# Side-chain changes in a nanobody modeled against 5-formyltetrahydrofolate cyclo-ligase

The target was 5-formyltetrahydrofolate cyclo-ligase from Sporomusaceae, an enzyme of folate metabolism. The binder was a 118-residue nanobody (VHH).

Target sequence: MEINKNAKMEMRKSILAVRRGLTREEVAAGSKRFAEHLCDWPVYKAAKNIMLYLAMPDEPHLEQVITHALAAGKTVCVPHMRETRGLMDAAIIADLNDLVVGQFNLLTPNPSTLKLLEPGELDLIVVPGVAYDKAGRRLGMGAGYYDRFLLKANKAELIGAAWAAQILATVPTDEHDRPVNYLLTEDGIFTCREGTM

Starting nanobody: EVQLVESGGGLVQPGGSLRLSCTASGMDYGIVNMGWYRQAPGNQRELAATISFNDITNYADSVKGRFTISRDKNTVYLQMNSLKPEDTAVYYCHLAIMEFDGEFEQYWGQGTQVTVSS

Modelled complex:
């Protein structure tokens, strides 16, 4: 338990240092490729109810995907963090103007017009992470928001979103964590493979 | 640990200009947002100008068009033009970072006096 926490912390430090080294131009260019791969993907095209994260500055940005999904008539959800730490909801948005600038200039769903979708109704979730391996194991920031949320999102296909440099040979996880089914990087979309026959 | 190094304040005549700077160091993870809040005597501390790592800016209405915030890595600059007596305040550098456990931490500089008077 203590050893696993230390290994996770060291991995987070190493990967986030690489991510902090990305320039704004690199993030913008990579985010464009991210959106092109995701929007051309048949699973995305077929999905009716999707959840897309609101990116931290050094994460792949999804505004282009949000715009595309809304124009295609999909129900688009973004995270809404509850007052209780580690808990979040899927908040429905109708366009990017439903997002407001919140604390620390971070975009958040407008709390005055909040509309929620039940997690079990989601068809596809784009899941952020600090690190992934090719079996779909995910290392998050440590607060457990997605770990708890994904337990409630039983139907959805899960695609992990990260830069190619965040894909490692192995990622330490708990046996109760749900791996993602696919990985999305700036280089494309990959099906996760472990225990596949 | 986390440190903020501020510079650039002073005394200036109305219509003049000043440039503030603030450099952050000692973080284990990256900056989310940086900038300045200001506090005039007898008033509450209020936002003047902030900028995120992704260049989203936020200005108080009272400074829009006169103040420009910019950043270069861990340093932010506030160019203050067309200064007015009501801009007289202590300007505090503010830093928000994200820690490994997903929590945000805030840090404040020691404050830089800006005085605009004839």
């Amino acid at each position: 338990m203590e050893i696993n926490k230390n290994a996770k912390m060291e991995m987070r430090k190493s990967i986030l240092a690489v991510r902090r080294g990305l320039t704004r131009e690199e993030v913008a260019a990579g985010s464009k490729r991210f959106a092109e791969h995701l929007c051309d993907w048949p699973v995305y095209k077929a999905a009716k109810n999707i959840m897309l994260y609101l990116a931290m500055p050094d994460e792949p940005h999804l505004e282009q995907v949000i715009t595309h999904a809304l124009a295609a008539g999909k129900t688009v959800c973004v995270p809404h963090m509850r007052e209780t730490r580690g808990l979040m909801d899927a908040a429905i948005i109708a366009d990017l103007n439903d997002l407001v600038v919140g604390q620390f200039n971070l975009l958040t769903p407008n709390p005055s017009t909040l509309k929620l979708l039940e997690p079990g109704e989601l068809d596809l979730i784009v899941v952020p992470g600090v690190a992934y391996d090719k079996a779909g194991r995910r290392l998050g920031m440590g607060a457990g928001y997605y770990d708890r949320f994904l337990l409630k999102a039983n139907k959805a296909e899960l695609i992990g979103a990260a830069w190619a440099a965040q894909i490692l040979a192995t990622v330490p996880t708990d046996e109760h964590d749900r791996p993602v089914n696919y990985l999305l990087t700036e280089d494309g979309i990959f099906t996760c493979r472990e225990g596949t026959m | 640990e986390v440190q903020l190094v501020e510079s650039g304040g002073g005394l200036v005549q109305p219509g003049g200009s000043l440039r503030l700077s603030c450099t952050a160091s000692g973080m284990d993870y990256g900056i989310v947002n940086m900038g300045w809040y200001r506090q005039a005597p007898g008033n509450q501390r209020e936002l003047a100008a902030t900028i995120s790592f992704n260049d989203i800016t936020n200005y108080a209405d009272s400074v829009k068009g006169r103040f420009t915030i910019s950043r270069d890595k861990n340093t932010v600059y506030l160019q203050m033009n067309s200064l007015k007596p009501e801009d007289t305040a202590v300007y505090y550098c503010h830093l928000a970072i994200m820690e490994f456990d997903g929590e945000f931490e805030q840090y404040w500089g020691q404050g830089t006096q800006v005085t605009v008077s004839s």

The site included the target's Phe104–Leu107 stretch, loops around Pro57 and Met141, helical Arg20, Arg24 and Tyr145, and Arg85. Numbering runs sequentially along each chain, without an antibody scheme. All structures and outcomes were computed, and none was confirmed by experiment. Each round altered the best design so far, called the parent, and was compared with it.

## Round 1: Gly30→Pro

When Gly30→Pro was modeled, the complex was stabilized. In CDR1, glycine had grazed target Arg20, whereas proline grazed target Asp58, and binder Asp28 gained a backbone hydrogen bond to Arg20. Proline restricts the backbone and may have steadied the loop. The change was kept.

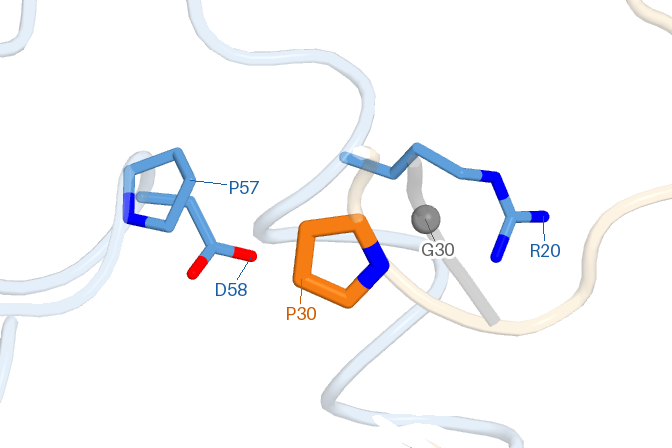
Gly30→Pro near target Arg20, Pro57 and Asp58, with the old side chain gray, the new one orange and target residues blue. Throughout, dashed lines are the polar contacts of just the one model drawn; the text counts only contacts that most of the models share.

## Round 2: Gly102→Phe

The binder was changed by Gly102→Phe, and enhanced binding was predicted. This CDR3 glycine had only skimmed target Met141, Ala143 and Tyr145. Phenylalanine packed against target Met81 and Tyr145, probably covering nonpolar surface that glycine could not reach. It was carried forward.

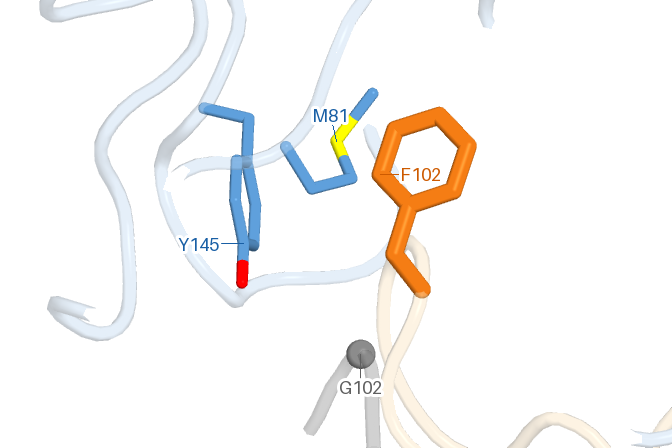
Gly102→Phe beside target Met81 and Tyr145, with the old binder laid onto the new pose.

## Round 3: Ser52→Asn

For predicted binding, Ser52→Asn was harmful. The CDR2 serine had rested against target Asn105. Asparagine did likewise and added a hydrogen bond to that residue's backbone, but binder Ile56 lost its packing on target Leu107. The larger side chain may have displaced its neighbors. The parent was retained.

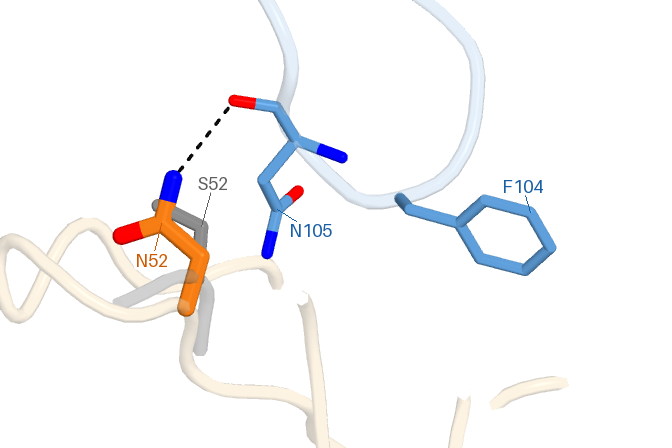
Ser52→Asn beside target Phe104 and Asn105.

## Round 4: Asn33→Val + Ser52→Asn

Asn33→Val + Ser52→Asn seemed to hurt in the model. In CDR1, valine preserved packing on target Phe104 but gave up asparagine's packing and hydrogen bond with target Asn105. Binder Asn52 again bonded to the Asn105 backbone, while Ile56 stopped packing there. New contacts with target Met56, Pro57 and Asp58 evidently did not compensate, and the pair was dropped.

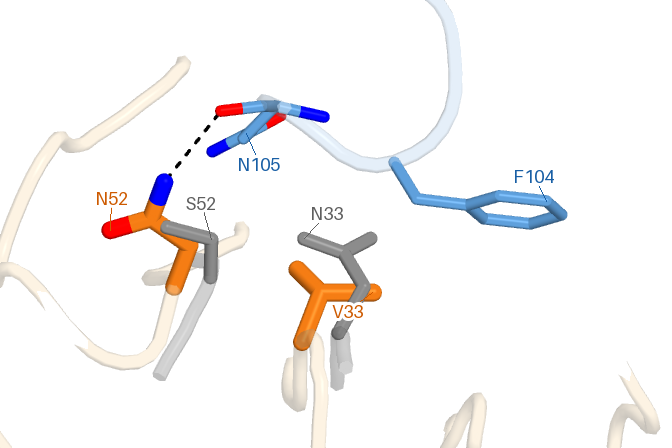
Asn33→Val + Ser52→Asn beside target Phe104 and Asn105.

## Round 5: Ser52→Asn + Thr57→Ile + Phe102→Gly + Glu103→Gly

This variant was predicted to bind far more loosely than the parent. The glycines removed the packing on target Met81 and Tyr145 and the salt bridge to target Arg85. Binder Asn52 behaved as before, and Ile57 lost threonine's light touch on target Asn105. Stripping CDR3 plausibly compounded the cost of Asn52, and the set was discarded.

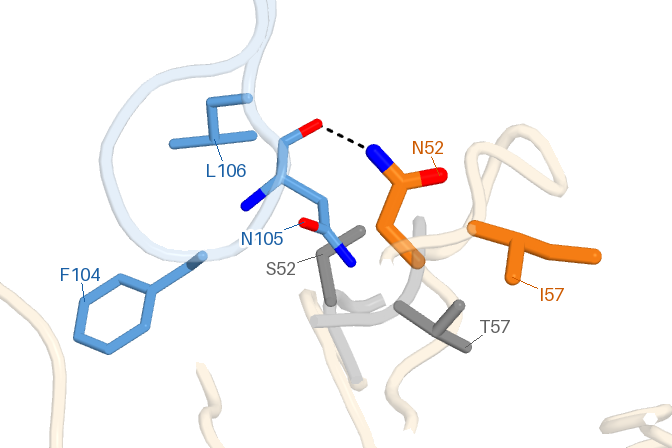
Ser52→Asn and Thr57→Ile near target Phe104, Asn105 and Leu106.

## Round 6: Pro30→Thr + Phe53→Leu + Ile56→Tyr + Glu103→Asp

When these changes were modeled, the complex was greatly destabilized, and no reliable pose emerged. In the parent, Pro30 had packed on target Leu16, Phe53 on Pro57, and Ile56 on Val101, Asn105 and Leu107, while Glu103 paired with Arg85. With all disturbed together, no single cause could be assigned. None was kept.

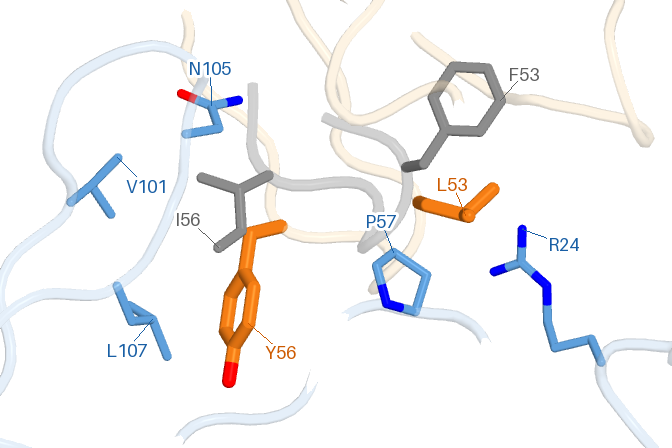
Ile56→Tyr and Phe53→Leu with target Arg24, Pro57, Val101, Asn105 and Leu107.

## Round 7: Thr57→Ile

The binder was changed by Thr57→Ile alone, with no net effect on predicted binding. Threonine had only brushed target Asn105, and isoleucine made no lasting contact, suggesting a peripheral position. The parent stood.

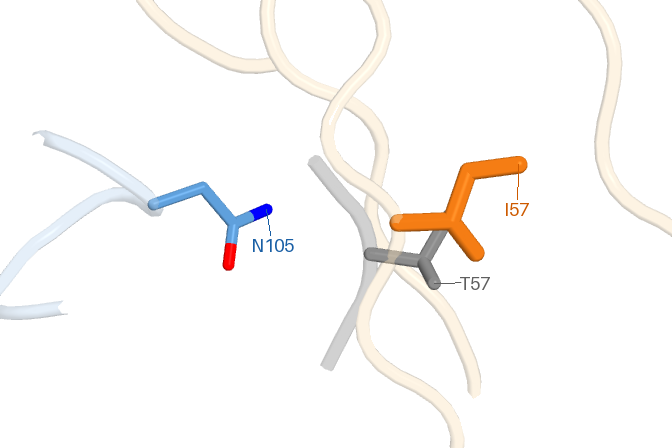
Thr57→Ile near target Asn105.

## Round 8: Ile51→Tyr + Ile56→Val + Asp101→Gly

For predicted binding, this combination was very harmful, leaving the nanobody without a dependable placement. Ile51 had scarcely met target Asn105, but Ile56 had lain along Val101, Asn105 and Leu107, and Asp101 against Met141 and Tyr145. Shortening those two side chains, or crowding CDR2 with tyrosine, could have been responsible. The set was rejected.

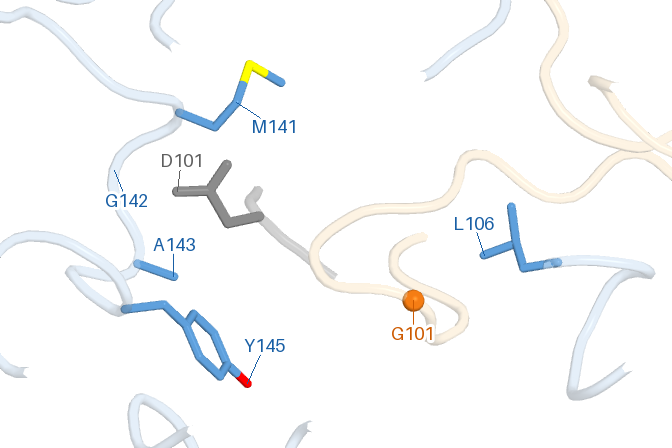
Asp101→Gly near target Leu106, Met141, Gly142, Ala143 and Tyr145, with the variant laid onto the parent's pose.

## Round 9: Tyr29→Asp + Ser52→Pro + Asn54→Gln + Phe104→Tyr

These changes seemed to hurt the modeled complex. Binder positions 29, 52 and 54 exchanged packing on target Leu16, Asn105 and Pro57, respectively, for glancing contacts. Binder Tyr104 preserved the packing on target Phe104 and Leu106. Binder Asn33 left target Asn105 and bonded to the target Phe104 backbone instead. A looser hold on Asn105 may have contributed, and the parent was retained.

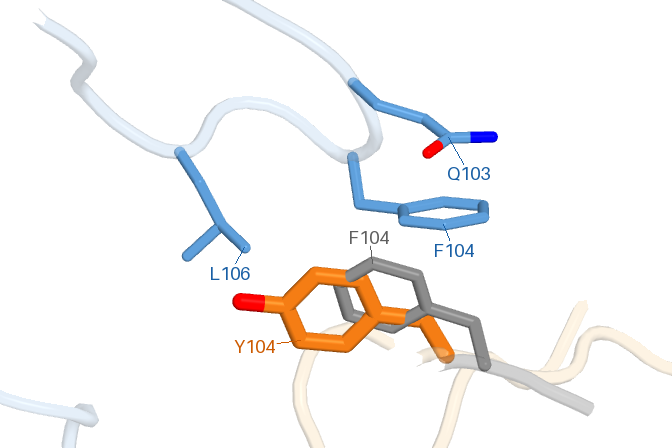
Binder Phe104→Tyr beside target Gln103, Phe104 and Leu106.

## Round 10: Thr50→Tyr

The Thr50→Tyr variant was predicted to bind much more weakly and had no credible pose. The CDR2 threonine had hydrogen-bonded to target Asn105. Tyrosine also carries a hydroxyl, but on a long, bulky ring that probably did not fit. Threonine stayed.

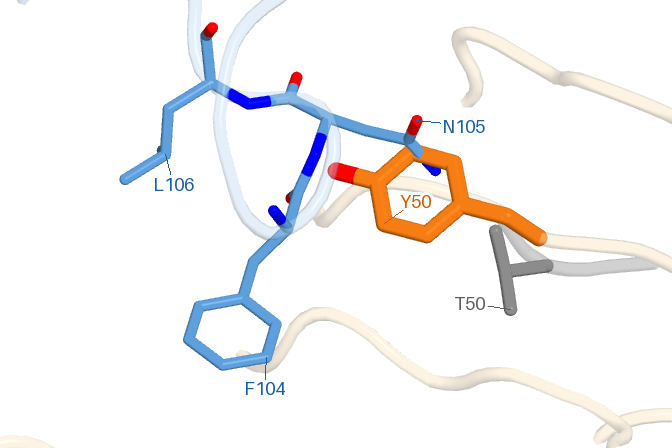
Thr50→Tyr near target Phe104, Asn105 and Leu106, with the variant laid onto the parent's pose.

## Round 11: Asp101→Phe

When Asp101→Phe was modeled, the complex was destabilized. Aspartate had packed on target Met141 and Tyr145. The new ring reached target Met81, Tyr145 and Tyr146, but binder Phe102 lost Tyr145. The adjacent rings apparently competed for one patch, and the change was dropped.

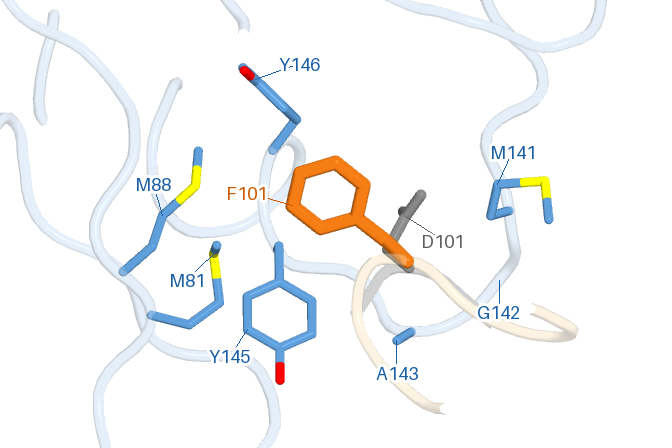
Asp101→Phe among target Met81, Met88, Met141, Gly142, Ala143, Tyr145 and Tyr146.

## Round 12: Ser52→Ala

The binder was changed by Ser52→Ala, and severe impairment was predicted. Alanine still packed on target Asn105, but binder Asn33 lost its packing and hydrogen bond there, turning to the target Phe104 backbone. Binder Phe53 gained packing on target Met56 and Leu106, to no avail. Since both larger and smaller replacements fared worse, serine's size and hydroxyl together may have organized this region. Serine was retained.

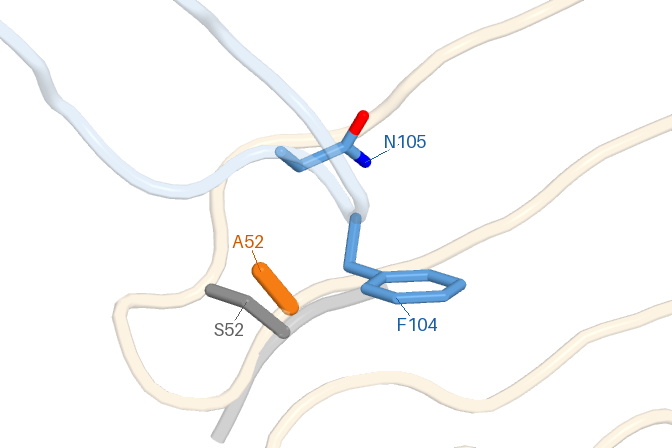
Ser52→Ala beside target Phe104 and Asn105.

## Round 13: Asn33→Val + Asn54→Arg + Thr57→Ile + Phe100→Arg

For predicted binding, this combination was beneficial. Binder Arg54 kept asparagine's packing on target Pro57 and added a salt bridge to Glu63 and hydrogen bonds to His61 and the Ala55 backbone. Binder Arg100 replaced packing on target Gly142 with a hydrogen bond to its backbone, although it approached the like-charged Arg85.

Binder Val33, now accompanied by Ser52, packed on both target Phe104 and Asn105 without asparagine's hydrogen bond. Binder Thr50 gained a backbone bond to Asn105, and Ile57 remained marginal. The reach and charge of Arg54 offered a plausible, though unisolated, explanation. All four changes entered the parent.

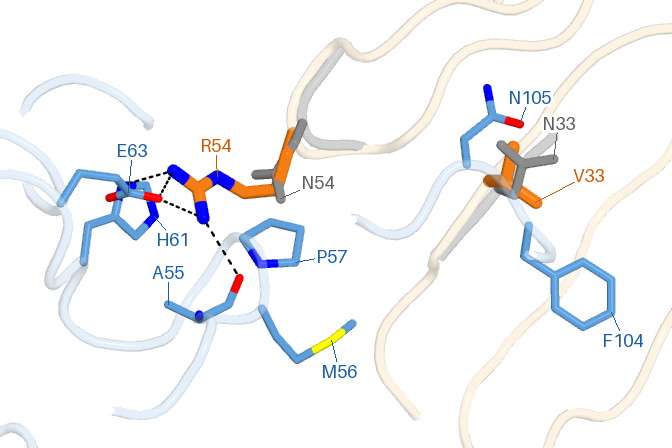
Asn54→Arg and Asn33→Val with target Ala55, Met56, Pro57, His61, Glu63, Phe104 and Asn105.

## Round 14: Val33→Ile

Val33→Ile seemed to hurt greatly, as the model no longer settled on a trustworthy pose. Valine had fitted against target Phe104 and Asn105, in a space perhaps too tight for isoleucine's extra carbon. Valine stayed.

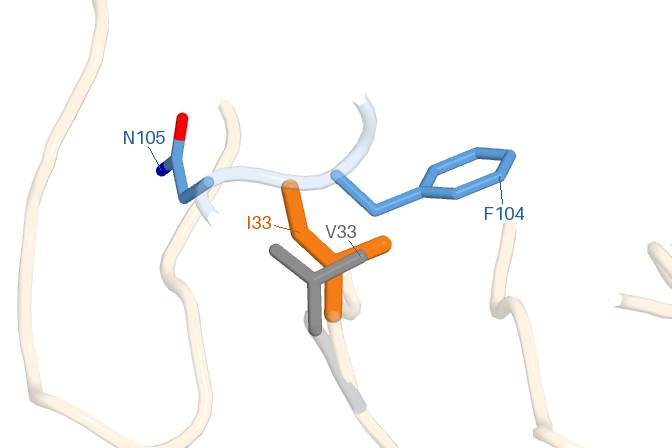
Val33→Ile beside target Phe104 and Asn105.

## Round 15: Tyr29→Ser + Asn58→Lys

This variant was predicted to bind more tightly than the parent. Binder Ser29 surrendered tyrosine's packing on target Lys13 and Leu16 and only grazed Arg20. In CDR2, where asparagine had skimmed target Asn105, the longer lysine packed on it and hydrogen-bonded to the target Gly102 backbone. Binder Asp101 also gained a bond to the target Met141 backbone. The contributions were not separated, and both changes were kept.

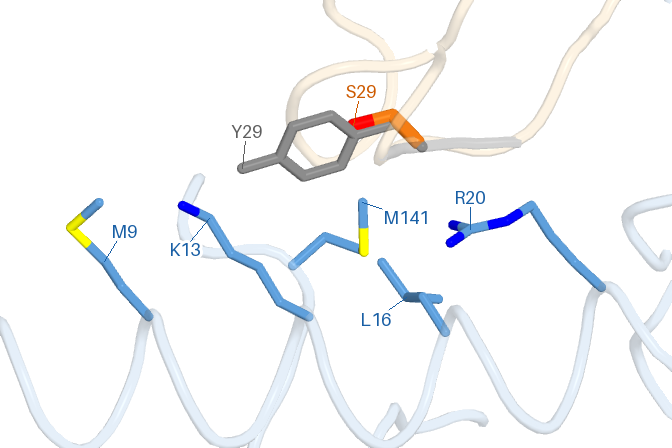
Tyr29→Ser near target Met9, Lys13, Leu16, Arg20 and Met141.

## Round 16: Glu99→Tyr

When Glu99→Tyr was modeled, the complex was essentially unaffected. Both side chains made only slight contact with target Met141, so charge and aromaticity apparently mattered little at this CDR3 position. The parent stood.

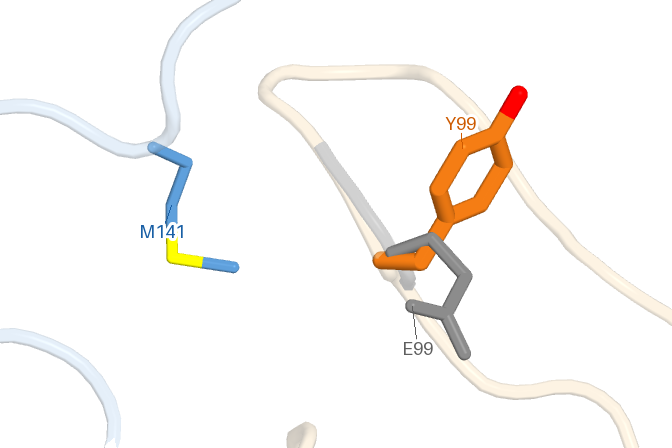
Glu99→Tyr near target Met141.

## Round 17: Met98→Pro + Glu99→Tyr + Gln106→Glu

The binder was changed at these three CDR3 positions, and enhancement was predicted. Their contacts persisted: Pro98 packed on target Met56, Tyr99 brushed Met141, and Glu106 packed on target Phe104. Elsewhere, binder Pro30 moved from target Leu16 to Pro57 and Asp58, and Val32 gained Pro57, while Arg54 lost its Pro57 packing and His61 bond. Proline may have stiffened CDR3, but the contacts did not clearly explain the gain. All three changes were kept.

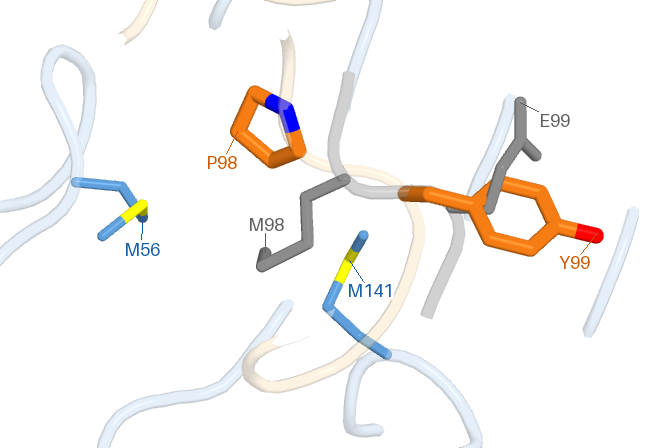
Met98→Pro and Glu99→Tyr beside target Met56 and Met141.

## The final design

The round 17 variant was the best overall, with a confidently modeled interface and far better predicted binding than the starting nanobody.

Final sequence: EVQLVESGGGLVQPGGSLRLSCTASGMDSPIVVMGWYRQAPGNQRELAATISFRDIIKYADSVKGRFTISRDKNTVYLQMNSLKPEDTAVYYCHLAIPYRDFEFEEYWGQGTQVTVSS

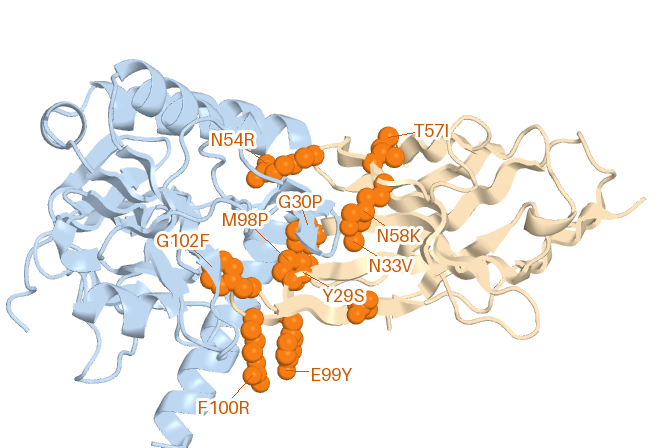
The final complex, with the target pale blue, the binder pale orange and side chains that differ from the start as orange spheres.

## What the predictions favored

The predictions favored a close fit around target Phe104 and Asn105. This came from compact Val33, small hydroxyl-bearing Thr50 and Ser52, and aliphatic Ile56, with Lys58 reaching the nearby target backbone. Binder His94, Ala96, Phe104 and Glu106 also lay against target Phe104.

The patch around target Met81 and Tyr145 suited one aromatic ring, at binder position 102, beside Asp101. Nonpolar Pro30, Val32, Phe53 and Pro98 covered target Met56 and Pro57. Complementary charges completed the interface, pairing binder Asp28 with target Arg20, Arg54 with Glu63, Asp55 with Arg24 and Glu103 with Arg85, although no pair was tested alone.

Binder positions 57 and 99 tolerated the replacements tried. The predictions argued against added bulk at binder positions 33 and 50, replacement of Ser52, a second ring at 101, and new contacts made at the expense of a neighbor's packing.